# Antibody replacements at a mixed aromatic and acidic site on a YolD-like protein

This site poses a mixed chemical problem: exposed aromatic and aliphatic side chains lie beside carboxylates, histidines and open backbone groups. A binder has to cover the nonpolar surface while providing partners for the polar groups it buries. The target is a YolD-like protein from Secundilactobacillus, and the binder is an antibody Fv, numbered sequentially along each chain.

Target sequence: MKNMLENAELTAIEAYQNNQVIEVDYQENAVTAKLTGLVNFVSDHDYFYLTRHGKVTQIHFQDVLNIDILHKKWWQLQLQTV

Starting design: VH: QVKLVESGGGVVQPGRSLRLSCEASGFTVSNSPMHWVRQAPGKGLEWVAVIFGFENNKYYADSVKGRFTISRDNSKNTVFMQMDSLRAEDTAVYYCHREPPYGSPIKSYWGQGTLVTVSS VL: DIQMTQSPSTLSASVGDRVTITCRASQSVYKYLAWYQQKAGKAPKLLIYKASTLQSGVPSRFSGSGSETDFTLTISSLQPDDVATYYCQQDSSIRITFGQGTKVEIK

In silico complex, binder last:
Amino acid sequence: MKNMLENAELTAIEAYQNNQVIEVDYQENAVTAKLTGLVNFVSDHDYFYLTRHGKVTQIHFQDVLNIDILHKKWWQLQLQTV
Amino acid sequence: QVKLVESGGGVVQPGRSLRLSCEASGFTVSNSPMHWVRQAPGKGLEWVAVIFGFENNKYYADSVKGRFTISRDNSKNTVFMQMDSLRAEDTAVYYCHREPPYGSPIKSYWGQGTLVTVSS
Amino acid sequence: DIQMTQSPSTLSASVGDRVTITCRASQSVYKYLAWYQQKAGKAPKLLIYKASTLQSGVPSRFSGSGSETDFTLTISSLQPDDVATYYCQQDSSIRITFGQGTKVEIK
């Protein structure tokens, strides 16, 4: 069985390699945040970058509470011309 | 073997422009966030800018915002920094820096730097 | 931006001495902190990342500790090859920041 940290790493790498959209629940200080986007890069320093609507967010794997691959393509999230 | 080679530095008067280049080899430059970091003579390291691969997202230090532009040409595997309205305080060695991707055996990548001197 | 403050600014010690350098962040960076060594005329070289993980090929006399806001780089037995300036760097943010540096000299 894999722990949450290892599962988050494998999910982010899979989504990055397959250009899949993810939804991430993560702890930011004392607040839970939720973000949907595309994995832009997975660092060897235990974080990844998630991009959404031209904004990049750095998320550290240890802060991930939940991560899911969504069944939609990046362009489906973009309702306007890119 | 991963290499980063900066070029384009020189001596210019205040108010003029320079364009720096960082040519990468051994990896595809669009697959990693790429940074410019500068160091004024006798001073510490100062982050300047980053460009991301997807969507070309760009972020700048407040000290250079509006004057410097980071960009990338994937066909040349090269990152650029256009520096406009140069000031004396921009005098520094400018380094190109690559973030290490997951699974990389090397955890930090820096070029040798290129010197920019802004003087009247 | 997260400010990183190093102490001391300059340190002079004898070969074989134990050397410690401290770095304080203006807000928690958890353990997302790196230490770099820079010798005159050269690019920075990574020594330690994630506060305490030693980069491959770095001598074991180097070690790092700390979390949150307070971090320490230790050289257990100073060698002539260790004459350099040392920088801490946080990567808890896209806008990375560096300490002002600590110059280490042999007395």

All structures and binding changes come from computational prediction, not measurement. Each variant is made from, and compared with, the baseline, meaning the best design so far.

## Heavy-chain Ser32Phe

Carrying heavy-chain Ser32Phe, the binder is predicted to bind like the baseline. In CDR-H1, the serine only grazes target Phe41, whereas phenylalanine packs against it. Heavy-chain Pro33, Glu99 and Pro101 already cover that ring, which may leave little to gain. The replacement is not retained.

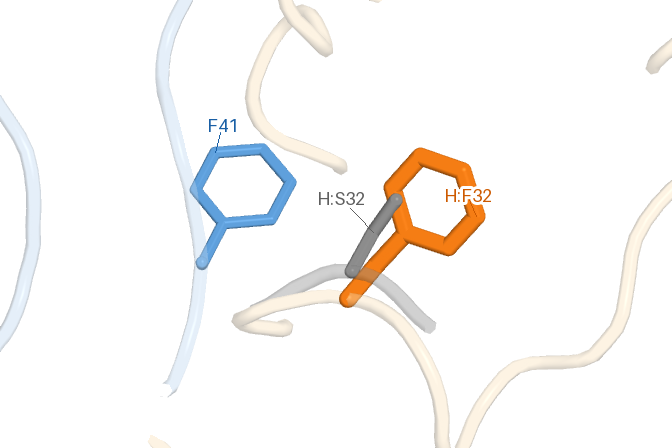
Heavy-chain Ser32Phe beside target Phe41, with the old side chain gray, the new one orange and target residues blue. Throughout, dashed lines are the polar contacts of just the one model drawn; only those that persist from model to model count as bonds in the text.

## Heavy-chain Phe52Tyr and Glu55Val, light-chain Ser92Gly

Together, these replacements are predicted to be strongly unfavorable. In the baseline, heavy-chain Phe52 lies against target Asn40, Tyr49 and Val56, while its CDR-H2 neighbor Glu55 hydrogen-bonds to target Thr51. Light-chain Ser92 makes only marginal contact. An added hydroxyl and a lost carboxylate could each disturb this patch, but the variant has no reliable pose to show a cause. It is discarded.

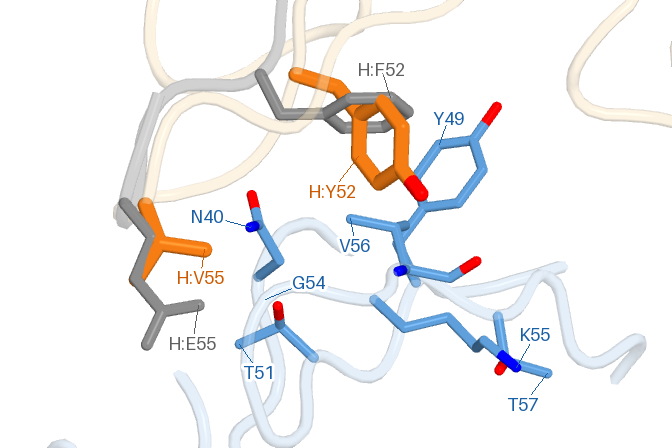
Heavy-chain Phe52Tyr and Glu55Val, overlaid on the earlier pose near target Asn40, Tyr49, Thr51 and Val56.

## Light-chain Ile94Val

In silico, the affinity of the light-chain Ile94Val variant declines relative to the baseline. This CDR-L3 isoleucine spans target Tyr49 and Val56. Valine, one carbon shorter, keeps only the tyrosine contact, suggesting that the position needs enough nonpolar reach to cover both. Isoleucine stays.

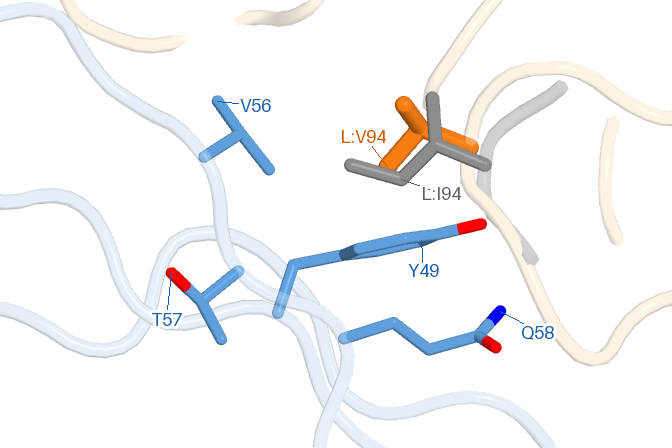
Light-chain Ile94Val near target Tyr49 and Val56.

## Heavy-chain Pro100Lys and Gly103Ser, light-chain Tyr32Phe and Ser92Trp

This variant is predicted to be a far worse binder than the baseline. In CDR-H3, Pro100 and Gly103 originally hydrogen-bond to target Asp44 through their backbones, and light-chain Tyr32 rests on target His60. Replacing proline and glycine may reshape the loop, while tryptophan may crowd the light-chain contact. The new pose is too uncertain to distinguish these possibilities, and none of the replacements is kept.

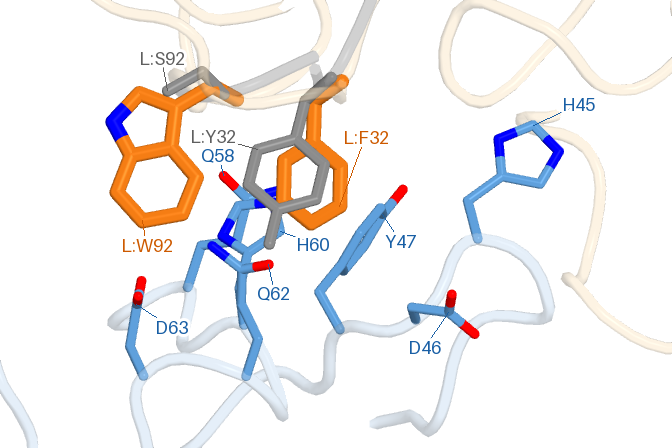
Light-chain Tyr32Phe and Ser92Trp, overlaid on the earlier pose near target Tyr47, Gln58 and His60.

## Heavy-chain Asn31Leu

With heavy-chain Asn31Leu, the binder is predicted to bind better than the baseline. Both side chains at this CDR-H1 position merely brush target Tyr16 and Phe41. A backbone hydrogen bond to target Asn40 moves from heavy-chain Phe54 to Gly53, but the same shift accompanies the neutral Ser32Phe, so the contacts do not explain the gain. This variant becomes the baseline.

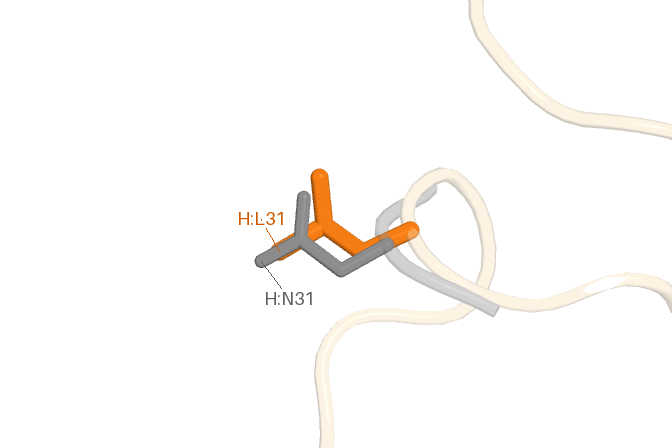
Heavy-chain Asn31Leu, with no target residue close enough to be drawn.

## Heavy-chain Pro33Glu, Glu55Arg and Tyr102Met, light-chain Tyr49Val

The computed effect of this combination is strongly unfavorable. Heavy-chain Pro33 originally packs against target Phe41 and Tyr49, where a carboxylate could be costly to bury. The other replacements reverse the charge that bonds to target Thr51 and remove the rings that touch target Ile13 and Val42 (heavy-chain Tyr102) and His45 (light-chain framework Tyr49). No dependable pose emerges to locate the problem, and the baseline stands.

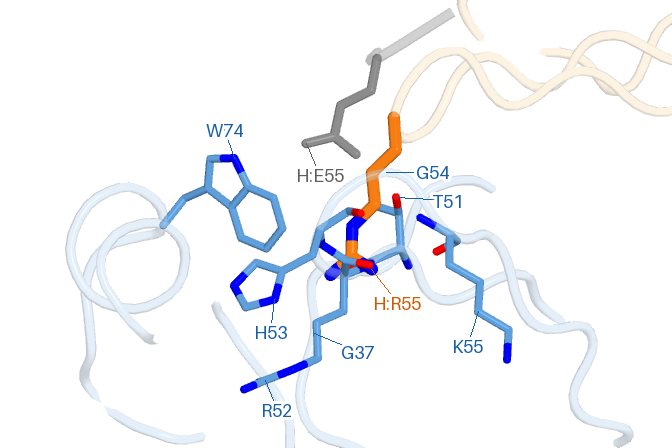
Heavy-chain Glu55Arg, overlaid on the earlier pose near target Thr51, Gly54 and Trp74.

## Heavy-chain Tyr59Trp and Ser104Asp, light-chain Tyr32Gly and Ser93Arg

The modelled affinity of this variant falls far below the baseline. Glycine removes the CDR-L1 tyrosine that engages target His60, Gln62 and Asp63, and tryptophan lacks the hydroxyl with which heavy-chain Tyr59 can reach the target Val56 backbone. Heavy-chain Asp104 may place like charge near target Asp44, while light-chain Arg93 adds bulk beside target Gln58. Without a trustworthy pose, these explanations remain conjectures. The variant is dropped.

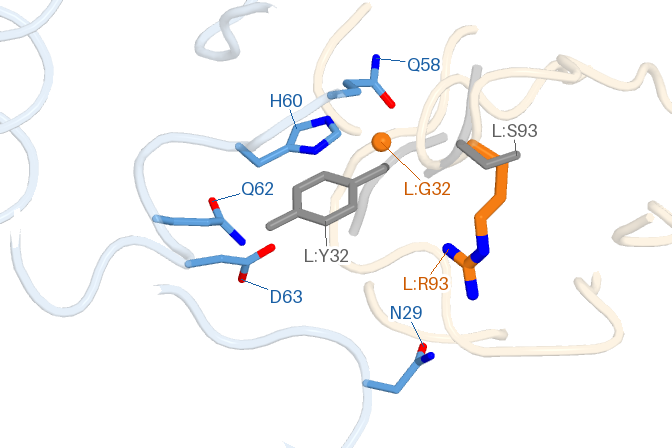
Light-chain Tyr32Gly and Ser93Arg, overlaid on the earlier pose near target Gln58, His60, Gln62 and Asp63.

## Heavy-chain Gly53Lys, light-chain Tyr30Arg and Asp91Ser

Against this target, the variant is predicted to be a better binder than the baseline. Heavy-chain Gly53 offers only a backbone bond to target Asn40, whereas lysine packs against that residue and hydrogen-bonds to target Asn19. Light-chain Arg30 exchanges the tyrosine's hydrogen bond to target Asn29 for a salt bridge with Asp63. Light-chain Ser91 forms a backbone bond to target Gln58, where the aspartate makes only faint contact.

Heavy-chain Glu55 loses its bonds to target Thr51 and Gly54. The long basic side chains plausibly compensate by reaching polar groups at the rim, although no replacement is isolated. All three enter the baseline.

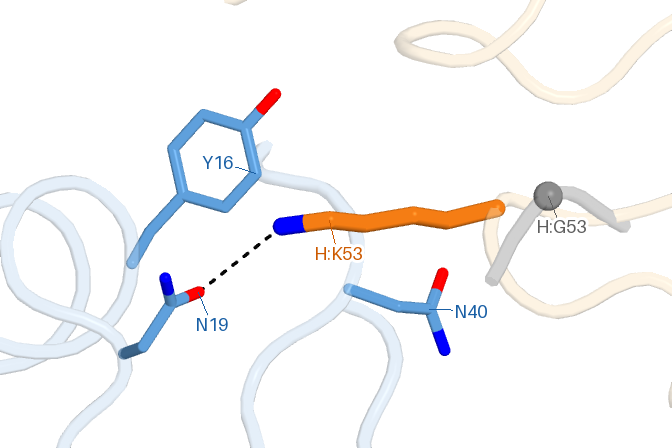
Heavy-chain Gly53Lys near target Tyr16, Asn19 and Asn40.

## Heavy-chain Pro33Ile, Tyr59Val, Glu99Tyr and Ser104Ile

Carrying these replacements, the binder is expected to bind far worse than the baseline. Ile33 preserves the proline's packing, but Val59 and Ile104 make no steady target contact. In CDR-H3, Tyr99 still touches target Phe41 but lacks the glutamate's hydrogen bonds to target Tyr47 and Tyr49. Heavy-chain Pro100 also loses its backbone bond to target Asp44. Disruption of this central polar network is a plausible cause, and the variant is set aside.

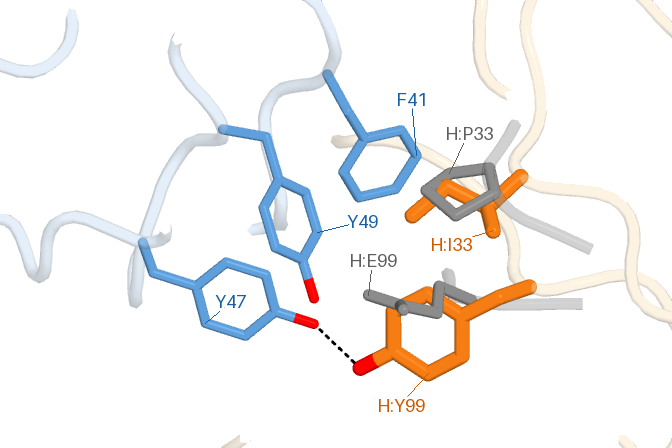
Heavy-chain Glu99Tyr and Pro33Ile near target Phe41, Tyr47 and Tyr49.

## Heavy-chain Ser32Phe, Asn57Phe and Tyr102Lys

The predicted effect of this set is unfavorable. Phe32 again meets target Phe41. Lys102 trades the tyrosine's packing on target Ile13 for a salt bridge with Glu9, keeping the backbone bond to Val42. Phe57 adds nonpolar contact but cannot reproduce the asparagine's hydrogen bonds to target Thr51 and the Gly54 backbone, and heavy-chain Lys53 and Phe54 lose packing. These CDR-H2 losses may outweigh any gain. The baseline is unchanged.

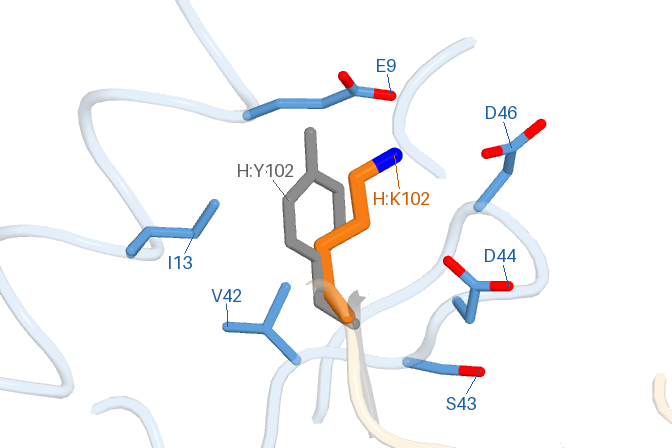
Heavy-chain Tyr102Lys near target Glu9, Ile13, Val42 and Asp44.

## Heavy-chain Tyr102Lys, light-chain Tyr32Thr, Ser91Asp and Ser93Thr

In silico, this variant's affinity improves over the baseline. Heavy-chain Lys102 again pairs with target Glu9 and packs along Val42 and Asp44. Light-chain Thr32 gives up the tyrosine's hydrogen bonds to target His60 and Gln62 but packs against Tyr47 and His60. Light-chain Thr93 gains a backbone bond to target Gln58.

The restored light-chain Asp91 now hydrogen-bonds to target His45 and Tyr47, which it does not do in the starting design. The smaller residue at position 32 may permit this closer fit. Credit belongs to the group, which is carried forward whole.

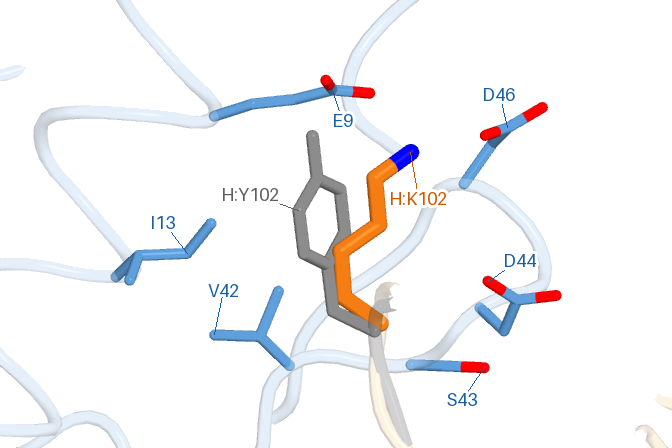
Heavy-chain Tyr102Lys with target Glu9, Val42, Asp44 and Asp46.

## Heavy-chain Asn57Ile, Glu99Gln and Lys102Ser, light-chain Asp91Glu

This variant is computed to be a far worse binder than the baseline. Heavy-chain Ile57 packs without the asparagine's hydrogen bonds, and Gln99, despite its similar shape, loses the glutamate's bonds to target Tyr47 and Tyr49. Heavy-chain Ser102 loses both the target Glu9 salt bridge and the Val42 backbone bond. Light-chain Glu91 keeps target Tyr47 but loses His45. The penalty may reflect these combined polar losses, and nothing is retained.

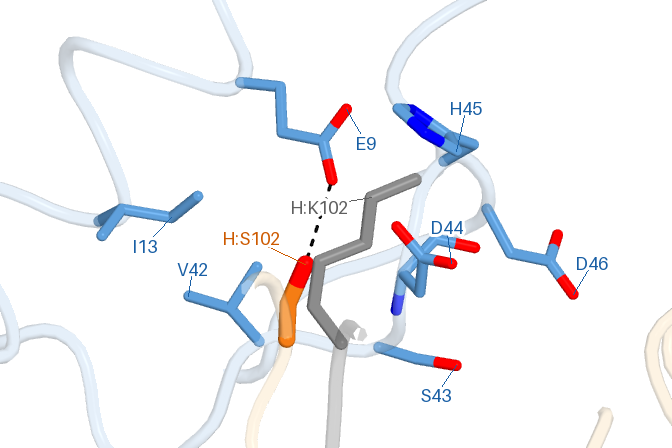
Heavy-chain Lys102Ser near target Glu9, Val42 and Asp44.

## Light-chain Asp91Ser

With light-chain Asp91Ser alone, the binder is predicted to bind worse than the baseline. Serine keeps the backbone bond to target Gln58 but loses the hydrogen bonds and packing with His45 and Tyr47. Light-chain Ser92 and Thr93 also lose backbone bonds. Because the same replacement appears in an earlier improved variant, the aspartate's value probably depends on surroundings that let it reach these partners. Aspartate stays.

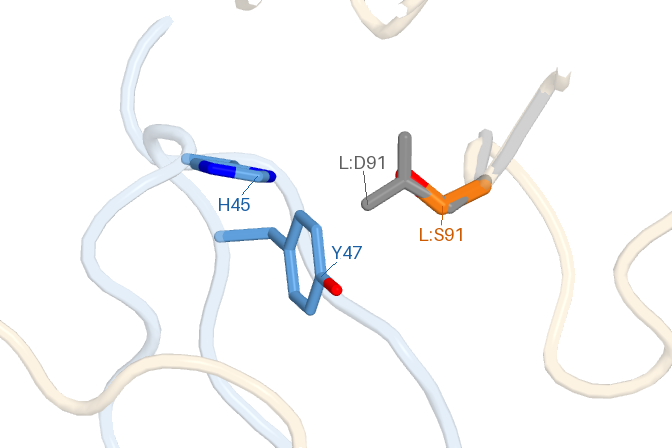
Light-chain Asp91Ser near target His45 and Tyr47.

## Heavy-chain Tyr59Val

Heavy-chain Tyr59Val has essentially no predicted effect on binding. The CDR-H2 tyrosine packs against target Val56 and hydrogen-bonds to its backbone, whereas valine makes no stable contact. These interactions appear dispensable, perhaps because heavy-chain Phe52 and Asn57 and light-chain Ile94 also cover Val56. The baseline keeps tyrosine.

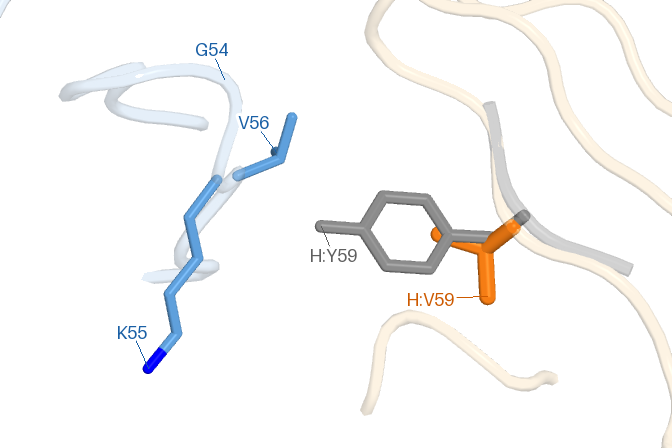
Heavy-chain Tyr59Val near target Gly54, Lys55 and Val56.

## Heavy-chain Lys107His

The modelled affinity of the heavy-chain Lys107His variant is on par with the baseline. In CDR-H3, histidine exchanges the lysine's salt bridge with target Asp44 for hydrogen bonds to Asp44 and His45, suggesting that either kind of polar partner serves. Lysine is retained.

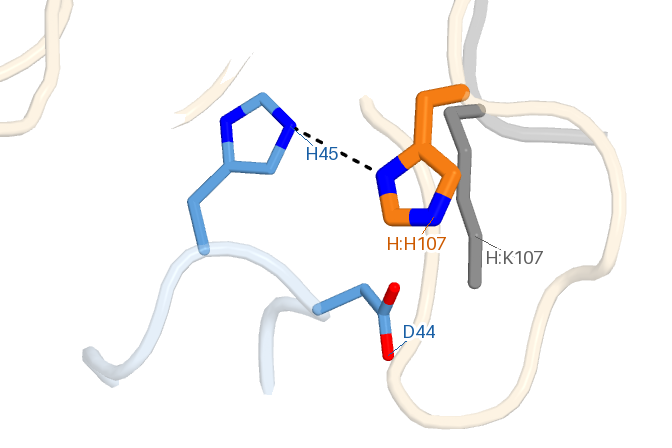
Heavy-chain Lys107His near target Asp44 and His45.

## Final design and requirements of the site

The best design carries heavy-chain Asn31Leu, Gly53Lys and Tyr102Lys with light-chain Tyr30Arg, Tyr32Thr and Ser93Thr. It is predicted to bind far better than the starting design, with a confidently modelled interface.

Final design: VH: QVKLVESGGGVVQPGRSLRLSCEASGFTVSLSPMHWVRQAPGKGLEWVAVIFKFENNKYYADSVKGRFTISRDNSKNTVFMQMDSLRAEDTAVYYCHREPPKGSPIKSYWGQGTLVTVSS VL: DIQMTQSPSTLSASVGDRVTITCRASQSVRKTLAWYQQKAGKAPKLLIYKASTLQSGVPSRFSGSGSETDFTLTISSLQPDDVATYYCQQDSTIRITFGQGTKVEIK

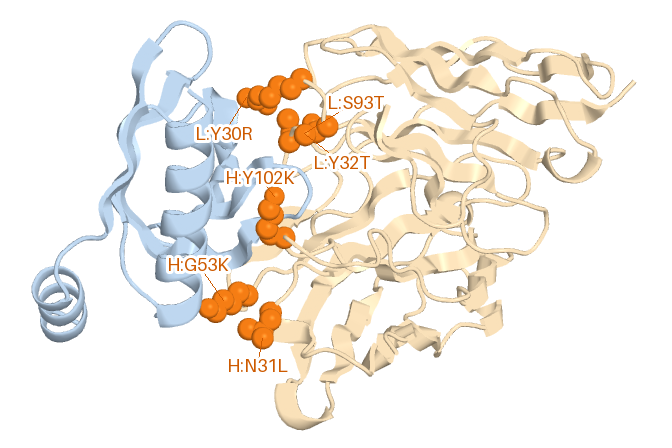
The final complex, with the target pale blue, the binder pale orange and side chains that differ from the start as orange spheres.

The predictions favor nonpolar cover over target Phe41, Tyr49 and Val56, supplied by heavy-chain Pro33, Phe52 and Pro101 and light-chain Ile94. They also favor carboxylates facing target Tyr47, Tyr49 and His45, from heavy-chain Glu99 and light-chain Asp91. Single replacements directly support Ile94, Asp91 and, for unclear reasons, heavy-chain Leu31.

Grouped replacements suggest long basic side chains at the rim: heavy-chain Lys102 for target Glu9, heavy-chain Lys53 for Asn19 and light-chain Arg30 for Asp63. They also point to a compact light-chain Thr32, a hydrogen-bonding heavy-chain Asn57 and a CDR-H3 backbone paired with target Val42 and Asp44. Heavy-chain positions 32, 59 and 107 tolerate the replacements tested alone.

The changes to avoid, according to the predictions, are shortening light-chain Ile94, removing a well-placed carboxylate, and altering several established contacts in ways that leave the target's polar groups without partners.